The target is RNase H from Desulfobulbaceae.

Target sequence: MAIRDALLRIADGSAPAAPKKSSAPSLPFSRPEGTSVAPAPRPGEECLLYTDGASRGNPGEAGAGVVLLDGDRRQVASRAIYLGQCTNNVAEYRALLAGLELALQNGCERLAIFLDSELIVRQISGQYKVKNAHLQPLYIQAKGLLQRLRGWRIKHVPRAENSEADQLANRGIDEKKMGATNPAGQACTS

Starting binder sequence: DELTEEEKEDRRYEMLELTYSGLQQYEKSNRIDPAEYATFRRYVEENDDPDMKRRLRRLQRLVRRQ

This is the structural model for those sequences.
């Protein structure tokens, strides 16, 4: 009773930290976002996918950042996405889903996947069972998308090694606050 | 009734999900409430989980630097 309830309150109730200044430096973009005109991946090429889900609160306003690179580490595509209100684990899964969809849309057949969520890495790799009812459908969707690849591997990376995806996730939230047009109404519900 | 071995294992994975969520939030905020830290420590000590012990040590260093 007591410890599970306390952990649930900590995971939920620690979320509304006062907004902190988080000014990442602006990075110049040499290519338009979203659409890539790069050549299709070569046969057997392993593309690289970096994803990050951010939430401001747990649950809180959330965003997803995804970066897709080819085997020479050249950027094929990226996305900054507003997710609505969701927990940090839901945001991480939705970022993974968005990244997998982006990779498939760009013709990637083999994928190395990097994210800063050891939980998700261990769940996807089969080391941990998925018991949270809000994560189970996302896990099932992710496994379904992964089955469409000819090969994949997933690995945890520290936050410092995932900085561009992290910046895009925060940009997805920040652009919603500045009045950027996003499709409204799709919240990550509990 | 006492939990079956399967129910105990399911509860373990549920608690792992919650613990990872809390640890990630505190690592990103770079601060932690000592009462919440004590809750994580109790969970780790009750479950004898090597991965959680490693994370607790990392979090303990953060608490000491505050």
């Amino acid at each position: 009773m007591a410890i599970r309830d306390a952990l649930l309150r900590i995971a939920d109730g620690s979320a509304p930290a006062a907004p902190k200044k988080s000014s990442a430096p602006s990075l110049p973009f040499s290519r338009p976002e979203g659409t890539s005109v790069a050549p299709a991946p070569r046969p057997g090429e392993e593309c690289l996918l970096y994803t990050d889900g951010a939430s401001r609160g747990n649950p809180g306003e959330a965003g997803a950042g995804v970066v897709l690179l080819d085997g020479d580490r050249r950027q094929v595509a990226s996305r900054a996405i507003y997710l609505g209100q969701c927990t940090n684990n839901v945001a991480e899964y939705r970022a993974l889903l968005a990244g997998l969809e982006l990779a498939l849309q760009n013709g990637c057949e083999r994928l190395a996947i990097f994210l800063d969520s050891e939980l998700i890495v261990r769940q996807i790799s089969g080391q941990y069972k998925v018991k949270n009812a809000h994560l189970q459908p996302l896990y099932i969707q992710a496994k379904g998308l992964l089955q469409r690849l000819r090969g994949w591997r997933i690995k945890h990376v520290p936050r410092a090694e995932n900085s561009e995806a992290d910046q895009l996730a925060n940009r997805g939230i920040d652009e919603k606050k500045m009045g950027a047009t996003n499709p409204a109404g799709q919240a990550c519900t509990s | 009734d006492e939990l079956t071995e399967e129910e105990k294992e399911d509860r373990r994975y549920e608690m792992l999900e919650l613990t990872y969520s809390g640890l990630q939030q505190y690592e990103k905020s770079n601060r932690i409430d000592p009462a919440e830290y004590a809750t994580f420590r109790r969970y780790v000590e009750e479950n004898d989980d090597p991965d959680m012990k490693r994370r607790l040590r990392r979090l303990q260093r953060l608490v000491r630097r505050q």

Every structure and binding outcome here is a model's prediction, and none is measured.

## Trial 1: E36V

Is there any binding benefit from E36V? None, it is a predicted liability. In the binder's second helix, E36 rests against target I10. Valine might seem a natural partner for isoleucine, yet the variant has no reliable placement on the target. Its shorter reach or weaker preference for helices may be the cost. The starting design remains the incumbent, the best so far.

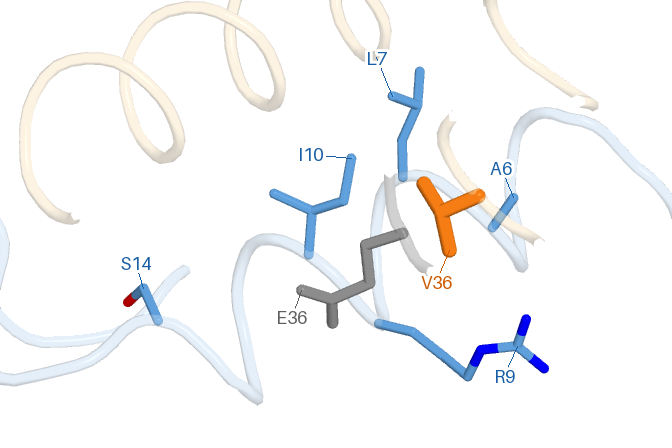
E36V near target L7 and I10, with the old side chain gray, the new one orange and target residues blue. Throughout, dashed lines are the polar contacts of just the one model drawn; only those that persist from model to model count as bonds in the text.

## Trial 2: S29F/D51M

Following S29F/D51M, how does the binder compare with the incumbent? It is predicted to bind worse. Binder S29, in a loop, has no lasting partner, while D51 in the third helix forms a salt bridge with target R122 and a hydrogen bond with target Y128. Methionine cannot keep that charge pairing, and phenylalanine adds bulk to the loop. Either could explain why the modelled complex is uncertain.

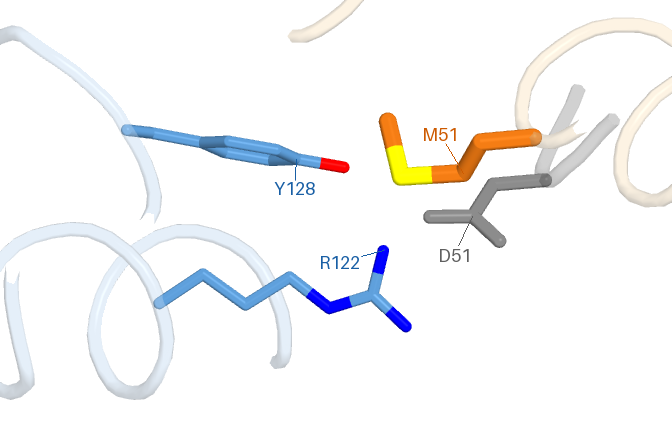
D51M overlaid on the earlier pose, beside target R122 and Y128.

## Trial 3: Y20F/K28V

Can you tell me whether Y20F/K28V binds less or more avidly than the incumbent? Less avidly, the model predicts. Y20, in the binder's first helix, lies against target E118, L119 and Y128 and hydrogen-bonds to R122 and Y128. Phenylalanine keeps the ring but lacks the hydroxyl. Valine removes the charge of binder K28, which grazes target D52 and E92. The variant's placement is unresolved, and the two effects cannot be separated.

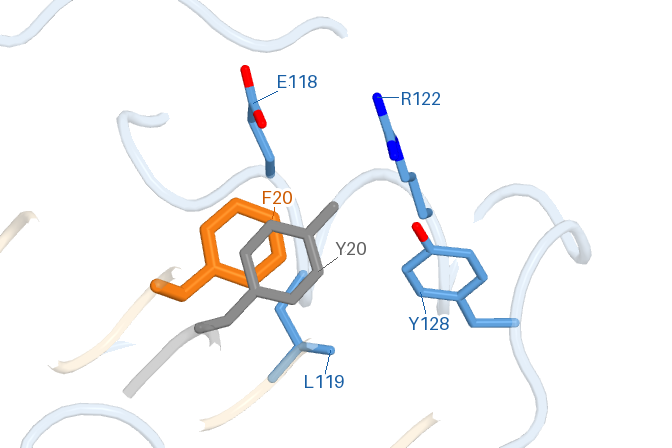
Y20F overlaid on the earlier pose, among target E118, L119, R122 and Y128.

## Trial 4: L18F/Q24T

Does L18F/Q24T outperform the incumbent at binding? No, it is predicted to underperform. In the binder's first helix, L18 meets target L7 and L8, and Q24 hydrogen-bonds to target E92. Phenylalanine may fit poorly between those leucines, or threonine may be too short to reach the glutamate. The new contacts are too uncertain to decide.

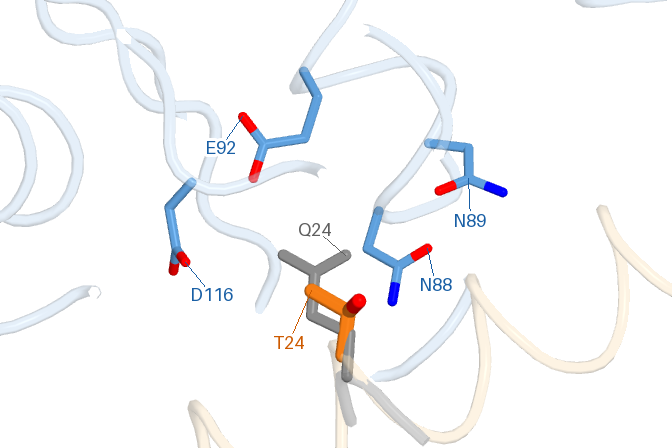
Q24T with target N88, N89, E92 and D116.

## Trial 5: E36G

Does E36G bring any binding benefit? None, the model finds it a liability. Glycine removes the binder side chain that meets target I10, and no dependable complex emerges. Both glycine and valine favor helices less than glutamate does, so a less stable second helix could account for both results here.

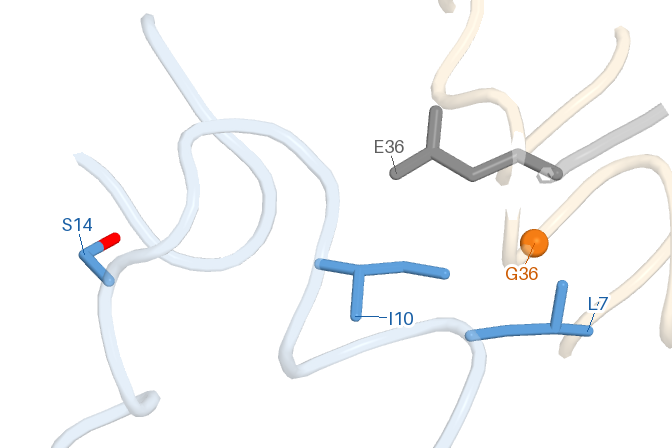
E36G near target L7, I10 and S14.

## Trial 6: D10P/E14G

After D10P/E14G, how does binding compare with the incumbent's? It is computed to be worse. Binder D10 forms a salt bridge with target K131, as binder E14 does with target R4. Both negative charges disappear, and proline and glycine each tend to disrupt a helix. Lost charge pairing or a loosened first helix may be why the variant finds no clear position.

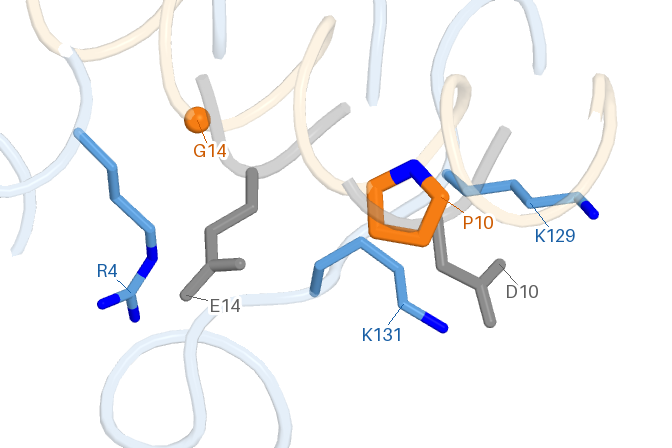
D10P/E14G overlaid on the earlier pose, with target R4, K129 and K131.

## Trial 7: D10E

Would you say D10E binds less or more avidly than the incumbent? Less avidly, by prediction. Glutamate keeps the charge that pairs binder D10 with target K131 and adds only a methylene group, yet the model cannot place the variant securely. Side-chain length may matter, but the contacts do not explain this result.

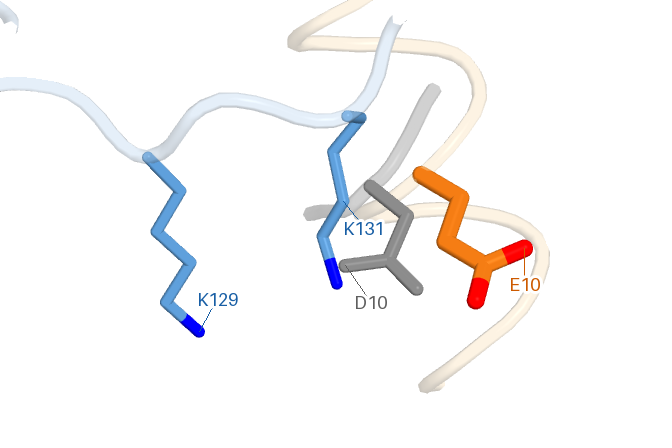
D10E beside target K129 and K131.

## Trial 8: Y13L/K28S

Does Y13L/K28S outdo the incumbent at binding? No, its predicted binding is weaker. Binder Y13 lies along target Y128, K129 and K131, where a flat ring suits an aromatic neighbor and the long carbon stems of lysines. Leucine offers less surface, while serine drops the reach and charge of binder K28. Either loss may matter, and the variant's contacts remain unresolved.

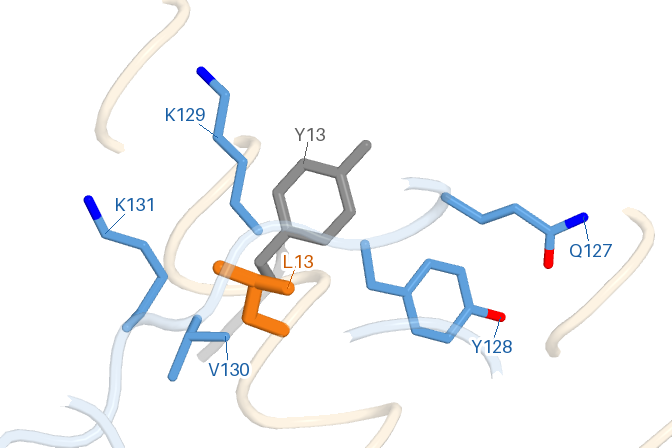
Y13L overlaid on the earlier pose, along target residues Q127 to K131.

## Trial 9: T19Y/K28Q

Is there any binding benefit from T19Y/K28Q? Yes, a large predicted benefit, and this variant becomes the incumbent. Both positions are in the binder's first helix. Where K28 only brushes the target, Q28 hydrogen-bonds to the backbone of target G53 and S55. Position 19 has no persistent target contact as either threonine or tyrosine.

The binder also shifts. Its Q24 now meets target N88 and bonds to the backbone of target D116, and its E27 backbone bonds to target R159. Binder Y20 loses its bond to target R122, and binder D51 parts from target R122 and Y128. It is tempting to credit the glutamine, but this trial alone cannot separate the substitutions.

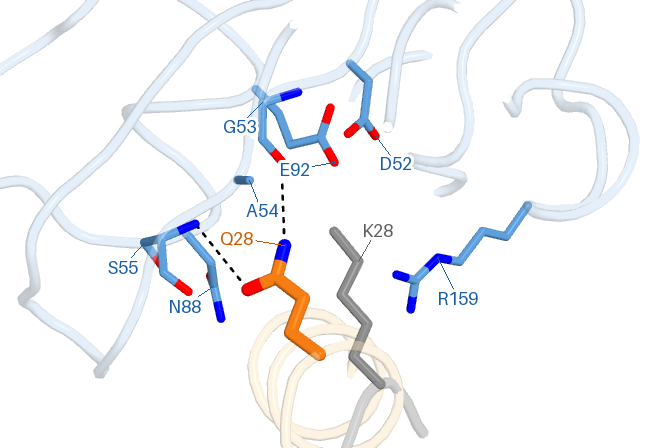
K28Q with target D52, G53, S55, E92 and R159.

## Trial 10: E17V/R55K

Following E17V/R55K, how does the binder compare with the incumbent? It is predicted to bind far worse, with no trustworthy placement. E17, in the binder's first helix, sits against target L119 and N132 and hydrogen-bonds to Q123 and the backbone of K131 and N132. Valine's side chain can make none of those bonds. In the third helix, lysine may also fail to keep the bond from binder R55 to target Y128, so the blame cannot be assigned.

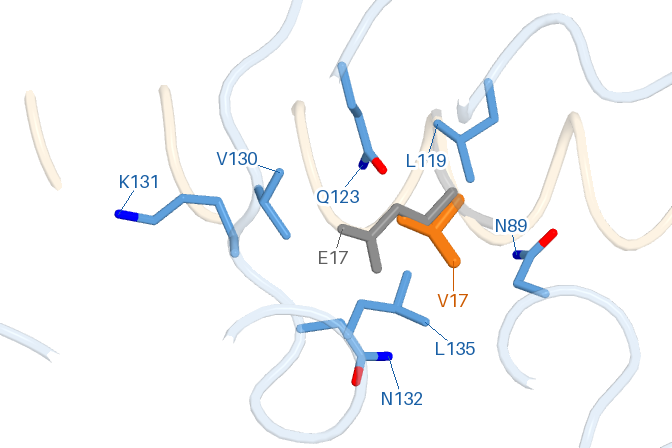
E17V overlaid on the earlier pose, with target L119, Q123, K131 and N132.

## Trial 11: D10E/E17R

Can you tell me whether D10E/E17R binds less or more avidly than the incumbent? Far less avidly, the model says, and it offers no reliable complex. Binder E17 can accept hydrogen bonds from target Q123 and the nearby backbone, whereas arginine is a long, positive donor, probably ill suited beside target K131. D10E, unfavorable alone in the starting design, may add to the loss by disturbing the salt bridge to that lysine.

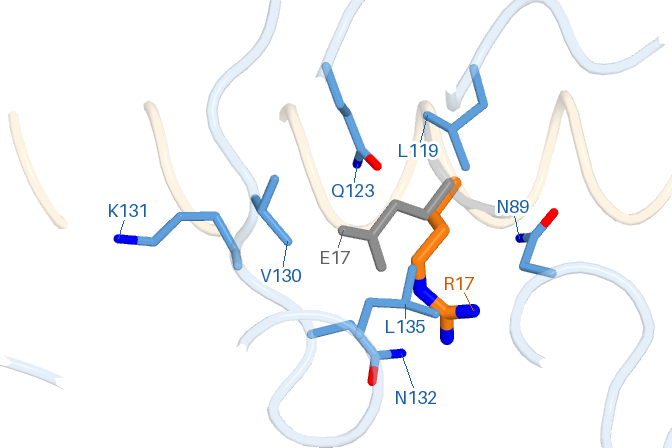
E17R overlaid on the earlier pose, near target Q123, K131 and N132.

## Trial 12: Q28K

Does Q28K outperform the incumbent at binding? No, they are predicted to perform alike, so the incumbent keeps Q28. In place of glutamine's bonds to the target backbone at G53 and S55, lysine bonds to G53, leans on R159 and forms salt bridges with target D52, E92 and D116. The binder shifts, its Q24 trading contact with target N88 for closer contact with E92. The cost of stripping water from charged groups may offset the salt bridges.

Notice that this variant is simply the starting design plus T19Y. That substitution therefore appears sufficient for the large gain in trial 9. Direct contacts do not explain it, though tyrosine may change how the binder's helices settle together.

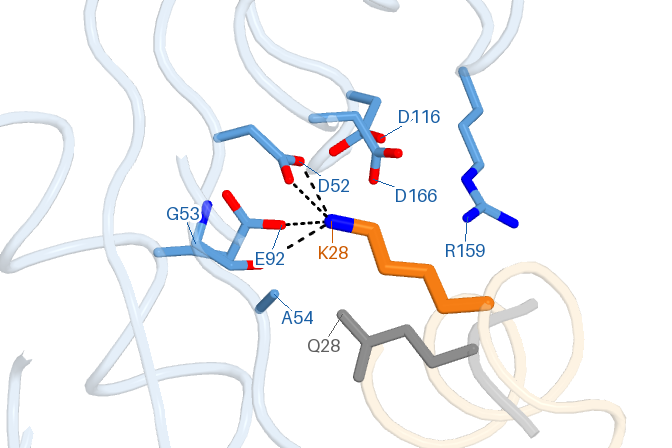
Q28K among target D52, G53, E92, D116 and R159.

## Trial 13: Q25G

Does Q25G offer any binding benefit? Yes, a predicted benefit, and it is carried forward. Q25, in the binder's first helix, rests against target N58, whereas G25 only skims target N88. Binder E36 gains a hydrogen bond to N58, and binder Y13 loses contact with target K131. Glycine usually costs helix stability, but here removing a side chain may give target N58 room for a better partner.

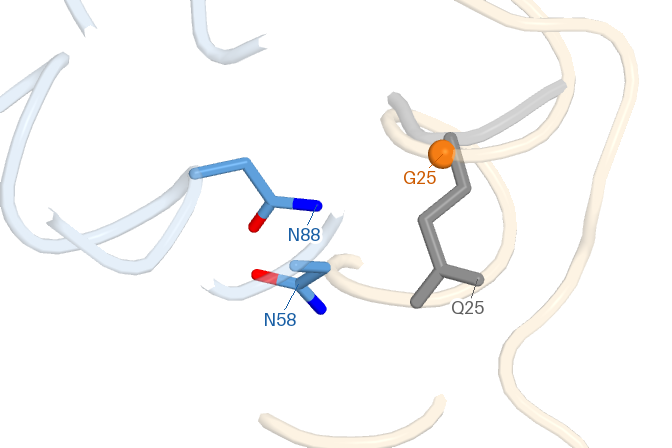
Q25G with target N58 and N88.

## Trial 14: Q28K/S29G

With Q28K/S29G, how does the binder compare with the incumbent? It is predicted to bind better, and it takes over as incumbent. Binder K28 again gives up glutamine's bond to target S55, keeps the one to G53, meets R159 and pairs with the acidic D52, E92 and D116. Binder G29, like the serine before it, has no stable partner, but neighboring N30 gains a bond to the backbone of target S55. Binder Q24 leaves target N88 and E92 for S117.

Glycine may let the loop bend so that K28 and N30 both engage. Q28K alone makes little difference in trial 12, but that design lacks Q25G, so S29G cannot take sole credit.

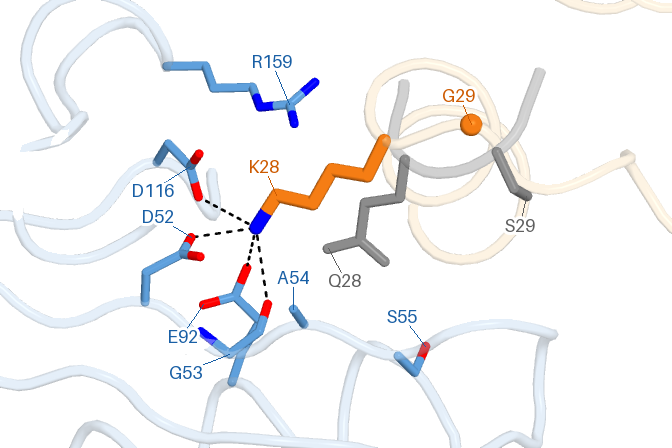
Q28K/S29G with target D52, G53, S55, E92, D116 and R159.

## Trial 15: E17L/S21T

Would you expect E17L/S21T to bind less or more avidly than the incumbent? Far less avidly, in the prediction. Leucine could suit target L119, but it cannot replace the hydrogen bonds of binder E17. A helical turn away, binder S21 bonds to target N58 and, through its backbone, to N88, and threonine's extra methyl may crowd that spot. Either change could contribute, and the bound arrangement is uncertain.

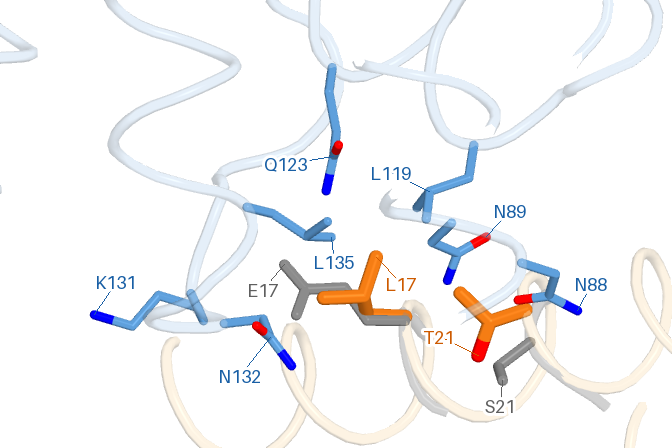
E17L/S21T overlaid on the earlier pose, with target N88, L119, Q123 and N132.

## Trial 16: E17N/E27Y

Does E17N/E27Y outperform the incumbent at binding? No, it is predicted to underperform by a wide margin, without a settled position. Asparagine is polar, but shorter than binder E17 and uncharged, so it may miss target Q123 and the backbone of K131 and N132. Binder E27 bonds to target R159 through its backbone, which tyrosine could also do, although the ring may bring costs of its own.

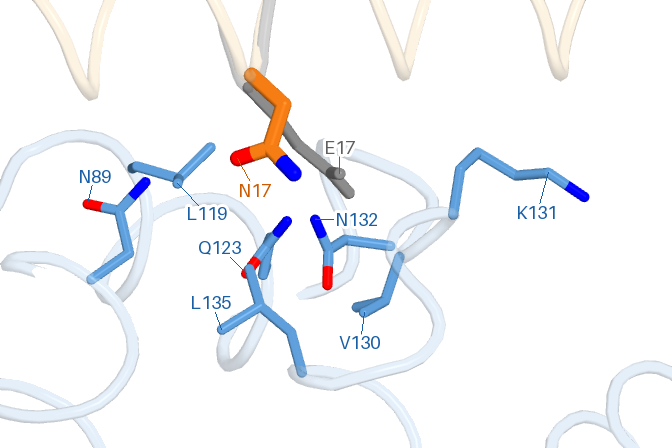
E17N overlaid on the earlier pose, beside target Q123, K131 and N132.

## Trial 17: S21Q/E27W

Is any binding benefit to be had from S21Q/E27W? None, it is a large predicted liability. Binder S21 sits close to target N58 and N88, where glutamine, like threonine, may be too big. Tryptophan adds bulk and removes a negative charge near target R159. The new contacts cannot be read reliably, and neither substitution is tested alone.

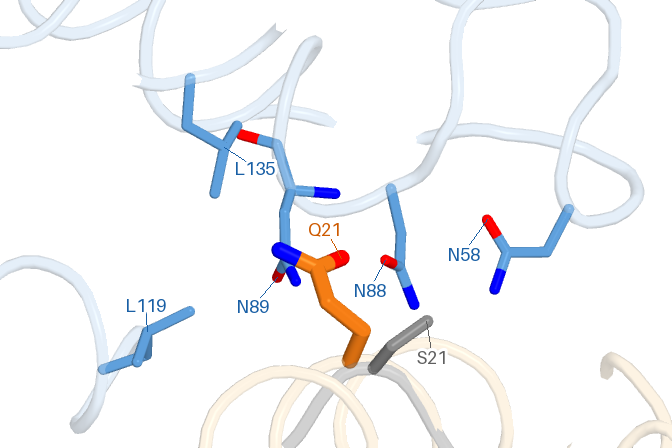
S21Q overlaid on the earlier pose, with target N58, N88 and N89.

## Trial 18: E17Y

Following E17Y, how does binding compare with the incumbent's? It is predicted to be far worse, and the model finds no convincing complex. Here binder position 17 changes alone, so the loss belongs to it. A bulky ring with a hydroxyl probably cannot reproduce the carboxylate's bonds to target Q123 and the backbone of K131 and N132. A need for glutamate's length and charge also fits the valine, arginine, leucine and asparagine variants.

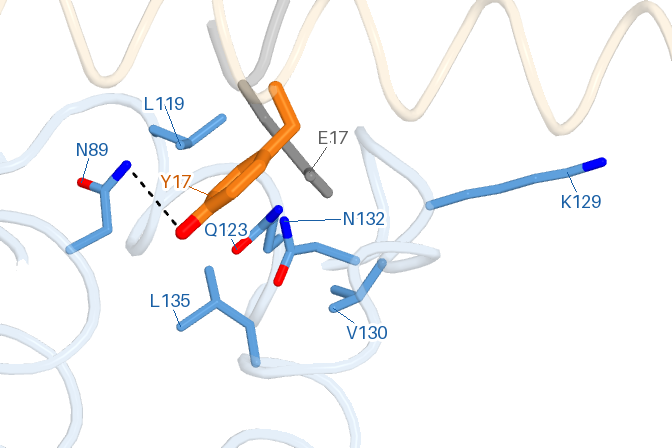
E17Y among target N89, L119, Q123 and N132.

## What this target wants

The best design comes from trial 14. It carries T19Y/Q25G/S29G and is predicted to bind far better than the start, with a confidently modelled interface.

Final binder sequence: DELTEEEKEDRRYEMLELYYSGLQGYEKGNRIDPAEYATFRRYVEENDDPDMKRRLRRLQRLVRRQ

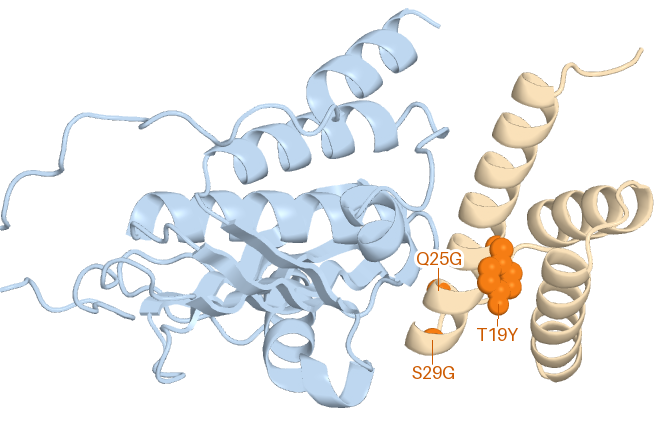
The whole final complex, with the target pale blue, the binder pale orange and side chains that differ from the start as orange spheres.

The predictions favor an interface carried by the binder's first helix. At one end, acidic E9 and D10 pair with the target's K129 and K131 patch, while binder Y13, L16 and Y20 supply aromatic and hydrophobic surface around target Y128. In the middle, glutamate at binder position 17 is the clearest preference, and a small serine at 21 bonds to target N58 and N88. At the far end, binder K28 meets the acidic target residues D52, E92 and D116, although glutamine does comparably in an earlier design, and binder N30 bonds to the target backbone at S55 and G57.

The predictions also favor tyrosine at binder position 19, glycine at 25 and, alongside K28, glycine at 29, all with little or no target contact. They argue against replacing binder E17 and, in the starting design, against lengthening D10 or putting valine or glycine at 36. Less certainly, since the substitutions come in pairs, they discourage enlarging binder S21 or E27, replacing Y13 or Y20, and putting helix breakers at positions 10 and 14.